The target was a peptidase M1 membrane alanine aminopeptidase domain-containing protein from a Planctomycetaceae bacterium, possibly just one domain of it. Its site was a mostly helical, hydrophobic surface with several basic side chains, and a 66-residue minibinder laid two helices across it.

Target sequence: MDMFDSITYAKGGCVLHMLRGLLGEEGWWKGIRIYVAKHKFQVVETDDFRKAMEEATGKDLKWFFDQWLYKAGHPELKVRWHYEDADKTVRVKVEQTQKTNEQTPLFRLPTTLELTEAVGRSRVVPIVIDGTNQEFVIPAEIKPRMVQIDPNCWMVKELDFEKTAEENLFQLQHASCVICRVNAARAVRN

Starting binder: MSEEELEQYKRRSYEFAEELAEAFKELIEEEDDEEEKEEIRKIFRRLLKMFLNFPDDVLDAFEKRL

The predicted pose of the binder on its target:
Amino acid sequence: MDMFDSITYAKGGCVLHMLRGLLGEEGWWKGIRIYVAKHKFQVVETDDFRKAMEEATGKDLKWFFDQWLYKAGHPELKVRWHYEDADKTVRVKVEQTQKTNEQTPLFRLPTTLELTEAVGRSRVVPIVIDGTNQEFVIPAEIKPRMVQIDPNCWMVKELDFEKTAEENLFQLQHASCVICRVNAARAVRN
Amino acid sequence: MSEEELEQYKRRSYEFAEELAEAFKELIEEEDDEEEKEEIRKIFRRLLKMFLNFPDDVLDAFEKRL
């Protein structure tokens, strides 16, 4: 069906996966039950799925569906971090580098940063990427060994996260997401 | 988009379809009426087609498991 040309085979599954992450497991399955209950024996429209998810969670999801279903492309993120010892902050700079036009937007990306001080000592900070260039300032008494963005790889993206060799080795050994470990392995080889 | 990222995204689509199938099996088992069960199977197929763009033979295989 040509209506689905805005969602490639690979992108579509990831969009639903991101939606499930955005809504949480409880909200996601509640929305599925509402959708099924309301649409047995009925002709359904594309918006009906969004409306079921909105009913289940109380969230406004038009931005998500417009961005991921009706636009092309995906986010391309350039990320850097450093520790500012003078004020005890982690500073994470994020740039969206994809070429923006009528078919490929500047994306709104709710996600998380994970700051790892030591093995088993991490904290997760929610952020929203919604600009071309943004800086996130996070209080941190100790310089982290590793900073990750989207640490469980929920987001469809291309990621250029410039890190030191030491940081990449730590990430290779300790990141929970396979893709994050693969990315660290590539960075160490280069 | 790298070949590895594309393959990961394809794998996620199949894993998602598997999880959705398991959830839909539960929804179907909650119904007593065979006509309502069939409507739930149609909803499952529609979701896979709308969002995952699976070919009809893959959709048929998933639907038969319900």

All structures and binding effects here were computed, not measured. Target residues are labelled as such, and all others are the binder's. Each mutant was compared with the parent sequence, meaning the best design up to that point.

The first mutant was Q8N+E39V. Q8 touched target I179, while E39 lay against target K40 and F41 and hydrogen-bonded to the latter's backbone. Predicted binding deteriorated. N8 kept its contact, but V39 and nearby E35 both lost target F41, a plausible cause.

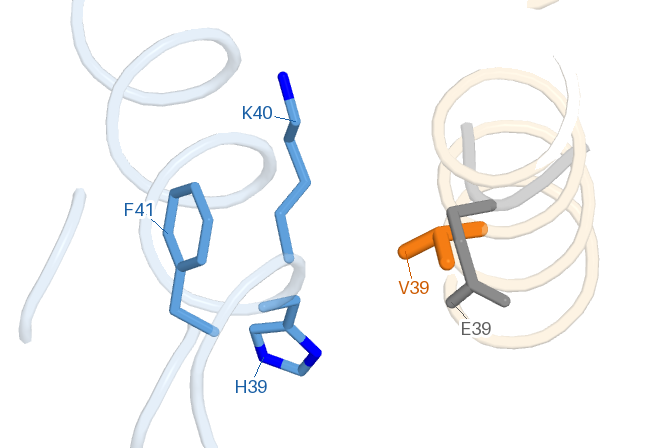
E39V beside target H39, K40 and F41, with the old side chain gray, the new one orange and target residues blue. Each close-up shows one of several predicted models, with close polar atoms joined by dashes; a bond that most other predictions lack is treated as absent in the text.

In E31Q+E39K+M50L, E39 changed along with E31, which paired with target K40, and M50, which grazed target Y35. Modeling suggested a loss of affinity. The salt bridge and several contacts with target F41 disappeared, so removing acids around a target lysine may have been costly.

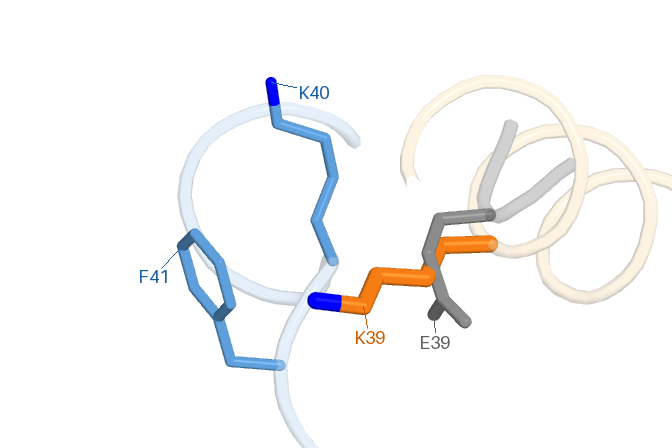
E39K beside target K40 and F41.

Y9M+Y14F+E19D altered helix 1, where Y9 met target A10 and C14, Y14 met target Y9, and E19 paired with target R20. The binding outlook was likely neutral. M9 and D19 preserved their contacts, while F14 lost one that was apparently dispensable. The parent sequence stayed.

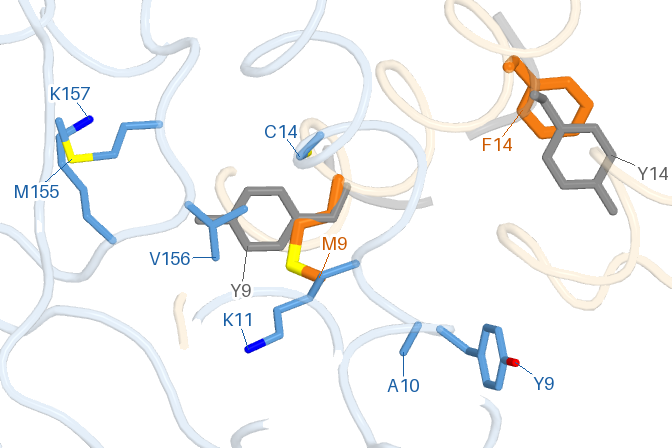
Y9M+Y14F near target Y9, A10, K11 and C14.

E5L+Q8L+E19D+F51I included F51, which nestled against target L16, F49 and L69. Binding would probably be untouched, so none was kept. I51 still reached target L16 and F49, suggesting that a smaller hydrophobic side chain could serve.

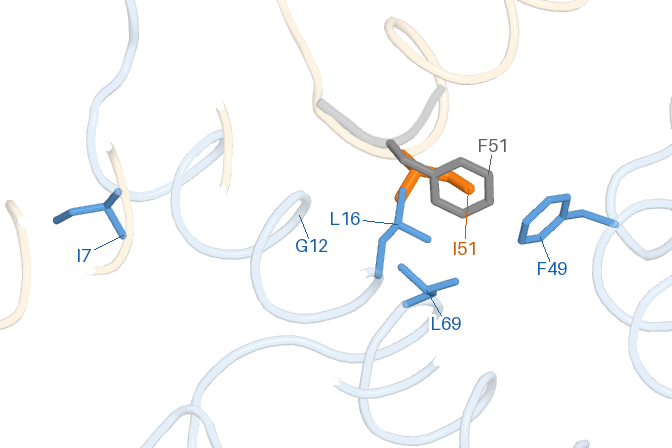
F51I near target L16, F49 and L69.

K10R+A23K replaced residues resting on target Y9 and W29, respectively. The computed call was favorable, and this became the parent sequence. R10 only brushed target A10, while K23 lay against target W29 despite the like charge of target R33 nearby. Lysine's long chain may have covered the indole better, though neither substitution was tested alone.

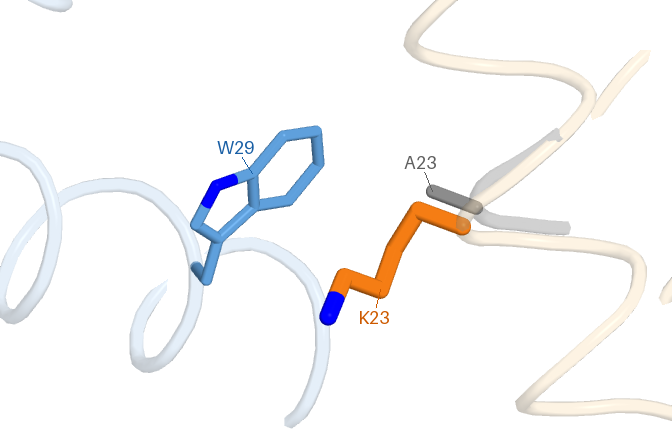
A23K beside target W29.

E5P+R12V+E39R included R12, which touched target C14, C153 and W154 and hydrogen-bonded to the backbone of target N152 and C153. It left a much weaker predicted binder. The pose shifted, and V12 met only target C14 and H17. Valine could not replace those hydrogen bonds, although a helical proline and the charge reversal may also have hurt.

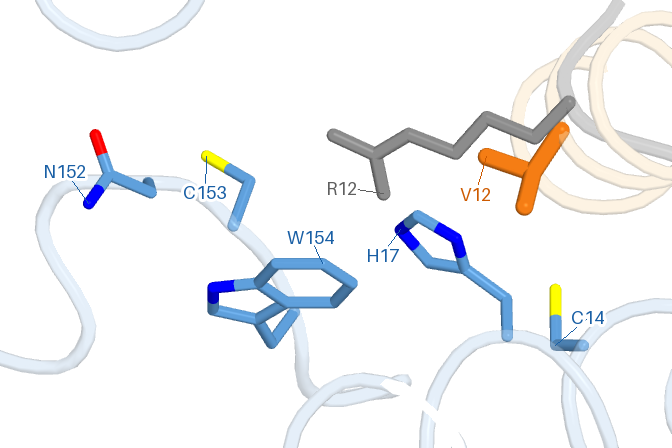
R12V near target C14, H17, N152, C153 and W154.

E5W+R12F+F16Y+L52T changed R12 again, together with F16, which sat against target L16, H17 and W28. Predicted binding deteriorated sharply. F12 touched target C14 and I179 but no longer held the target's N152 to W154 loop, again suggesting that the arginine was an anchor.

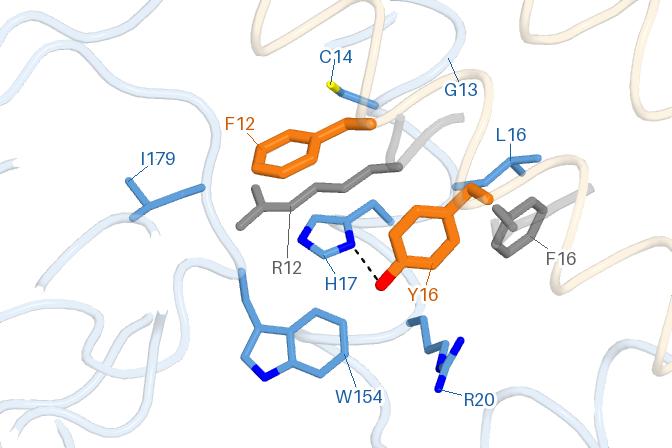
R12F+F16Y near target C14, L16, H17, W154 and I179.

L6Y+E39Y+I40E altered peripheral L6, E39, and I40, which leaned on target V36 and K40. The modeled binder lost affinity. Y39 kept target F41 and formed backbone hydrogen bonds, but E40 and I43 lost target K40. Placing a carboxylate against target V36 may have been the problem.

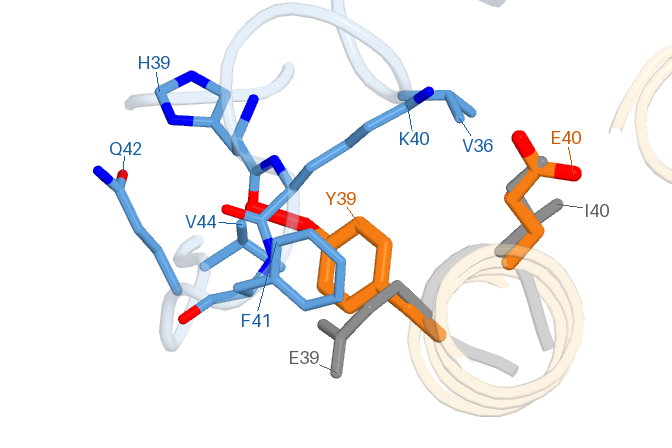
E39Y+I40E near target V36, H39, K40 and F41.

M1S+S13N+F16S+E39A revisited F16 and E39 and replaced S13, which hydrogen-bonded to the backbone of target G13. The outlook was likely neutral, and the parent sequence stayed. S16 made little contact, while N13 bonded to the backbone of target A10 and C14, perhaps compensating. A39 still touched target F41, so E39's hydrogen bond seemed dispensable.

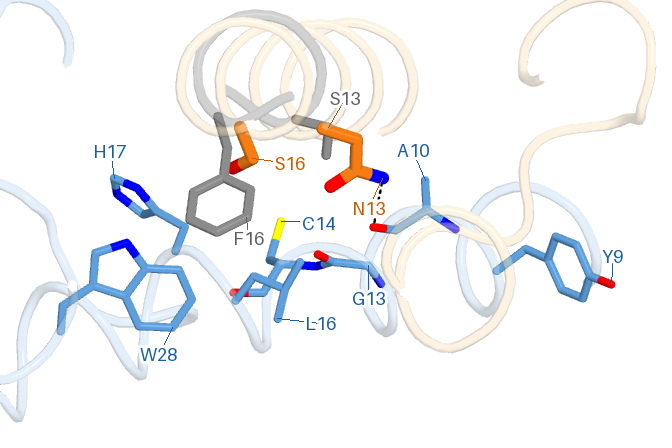
S13N+F16S near target A10, G13, C14 and H17.

In Y9I+L20K+K23M, the original Y9 touched target A10, C14 and V156, and L20 and K23 shared target W29. Binding would probably be severely compromised. I9 kept its partners, but K20 left target W29 and sat near target R20. Even with a new salt bridge to target E25, charge seemed poorly suited to this hydrophobic position.

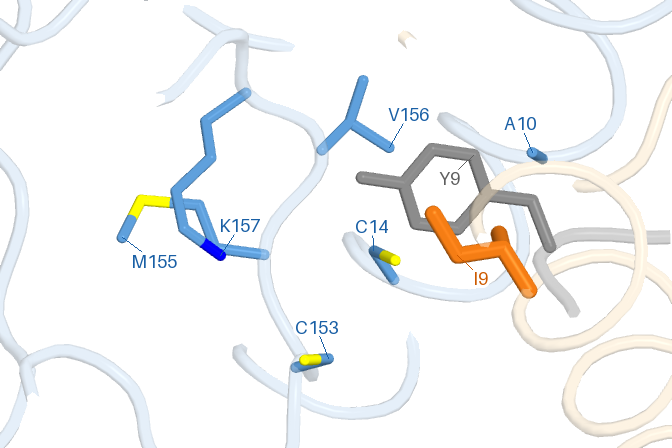
Y9I near target A10, C14 and V156.

Y9F+R12V+F24Y+F51Y combined changes at Y9 and R12 with hydroxyls on F24, which faced target I32 and V36, and F51, which faced target L16, F49 and F65. The computed call was strongly unfavorable. No reliable pose emerged, so contacts could not explain it, though losing R12 and burying hydroxyls were both suspects.

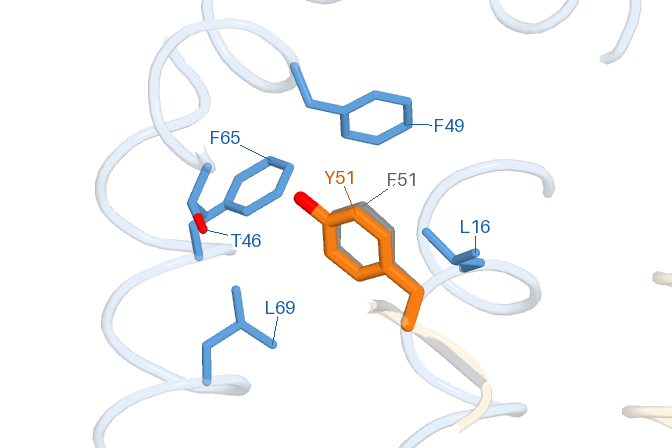
F51Y near target L16, F49, F65 and L69.

R10N+F51V replaced the lightly engaged R10 and shrank that same F51. It left an about equally good predicted binder and was not adopted. N10 met target Y9, and V51 retained only target L16, so the ring appeared optional.

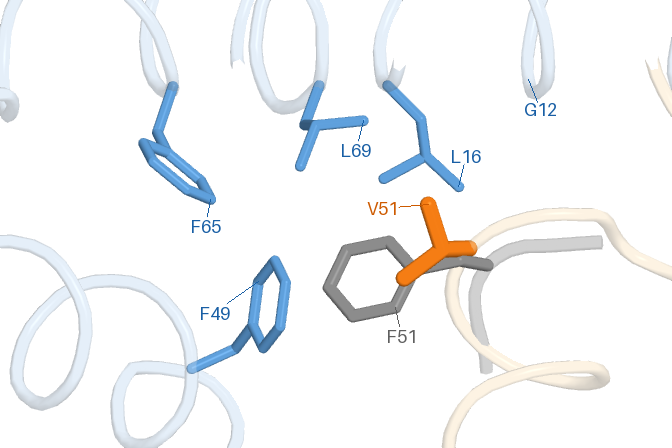
F51V near target L16, F49 and F65.

Q8E+F16Y+E36R+F54N included another change to F16 and a charge reversal at E36, a salt-bridge partner of target K40. Predicted binding remained comparable, and the parent sequence stayed. Both salt bridges to target K40 vanished, but Y16 hydrogen-bonded to target H17 and R36 to the backbone of target V36, possibly offsetting the loss.

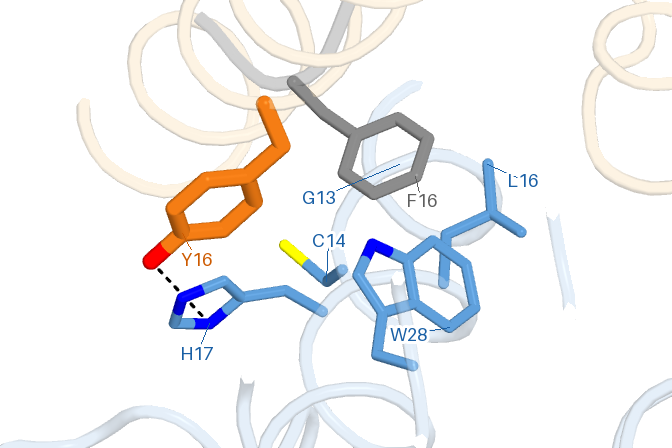
F16Y near target G13, C14 and H17.

F16R+E35Q+L47R+F54I put arginines in place of F16 and of L47, which rested on target Y35 and F49. Modeling suggested a large loss of affinity. The binder could not be placed with confidence, perhaps because two charges now faced hydrophobic surface.

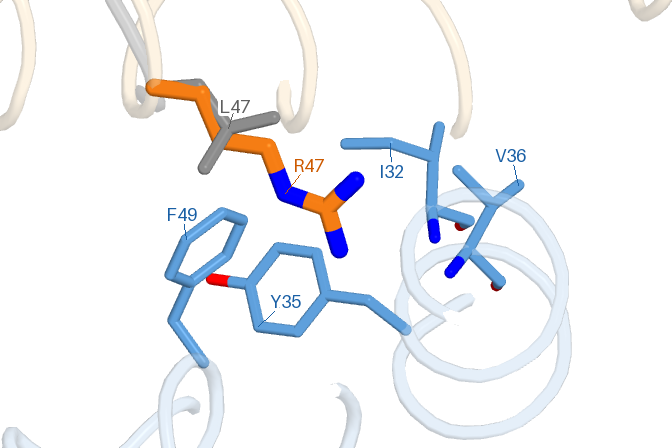
L47R laid onto the parent sequence's pose, near target I32, Y35, V36 and F49.

Y9F+L20R+L27K changed Y9 and two leucines, L20 on target W29 and L27 on target R33 and V36. The outlook was likely very negative. With no dependable pose, the cause was uncertain, but cations would suit neither the hydrophobic patch nor the target's neighboring arginines.

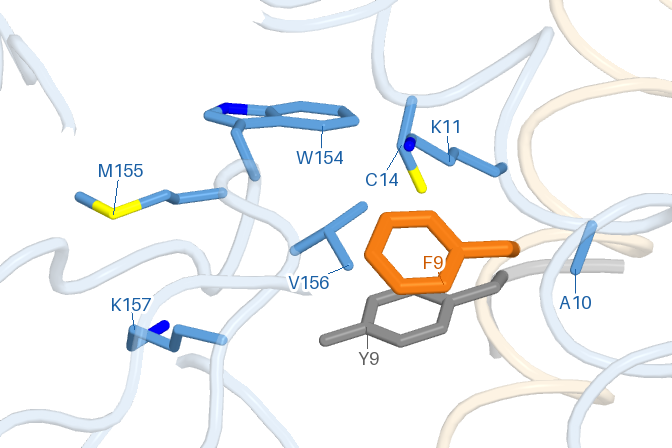
Y9F laid onto the parent sequence's pose, near target A10, C14 and V156.

Y9W+E30D enlarged Y9, on target A10, C14 and V156, and shortened E30, which paired with target R33. Binding would probably be compromised. W9 lost target V156, S13 lost its hydrogen bond, and D30 found no steady partner. Either tryptophan's bulk or aspartate's shorter reach could have been responsible.

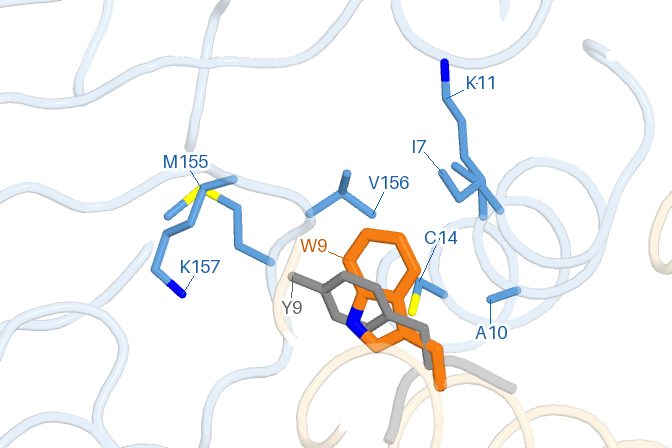
Y9W near target A10, C14 and V156.

In M1S+Q8L+L27I, M1 had scarcely met the target, Q8 touched target I179, and L27 touched target R33 and V36. The computed call was favorable, making this the parent sequence. L8 and I27 kept the same partners, so the contacts did not explain the gain.

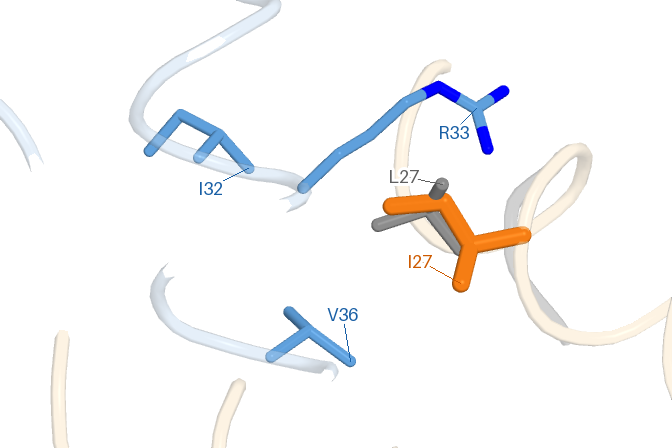
L27I near target I32, R33 and V36.

L6E+F16M+I43L+R46N replaced the unengaged L6, F16 on target L16 and W28, I43 on target Y35, V36, H39 and K40, and R46 on target V44. It left a stronger predicted binder and was kept. M16 added target H17, L43 traded target K40 for V44, and N46 largely withdrew, while R12 and L20 gained contacts. The hydrophobic face may have settled more snugly, but no single substitution could be credited.

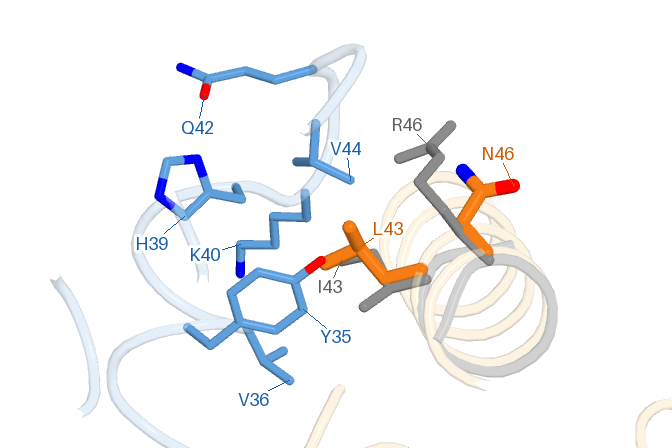
I43L+R46N near target Y35, V36, H39 and V44.

That mutant was the best overall, with far better predicted binding than the start. It carried K10R+A23K, M1S+Q8L+L27I and L6E+F16M+I43L+R46N.

Final binder: SSEEEEELYRRRSYEMAEELAEKFKEIIEEEDDEEEKEEIRKLFRNLLKMFLNFPDDVLDAFEKRL

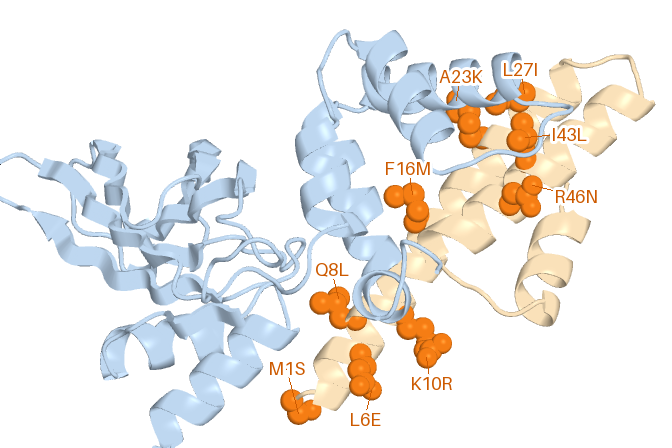
The final complex, with the target pale blue, the binder pale orange and side chains that differ from the start as orange spheres.

For this target, the predictions favored arginine at binder position 12, hydrogen-bonding to the backbone of target N152 and C153, alongside a continuous hydrophobic face. On helix 1, M16, L20, F24 and I27 covered target L16, W28, W29, I32 and V36, with K23 also lying on target W29. On helix 2, I40, L43, L47 and F51 covered target Y35, V36 and F49. Glutamates at 19, 26, 30, 31 and 36 paired with target R20, R33 and K40, although the bridges to that lysine seemed replaceable.

Positions 16 and 51 tolerated several uncharged side chains, position 9 fared best with tyrosine or methionine, and position 39 with glutamate or alanine against target F41. The predictions argued against replacing R12 or putting charge at 20, 27, 40 or 47. Since every mutant combined substitutions, these preferences are inferences, best supported where the result recurred: keep arginine at 12 and keep position 20 hydrophobic.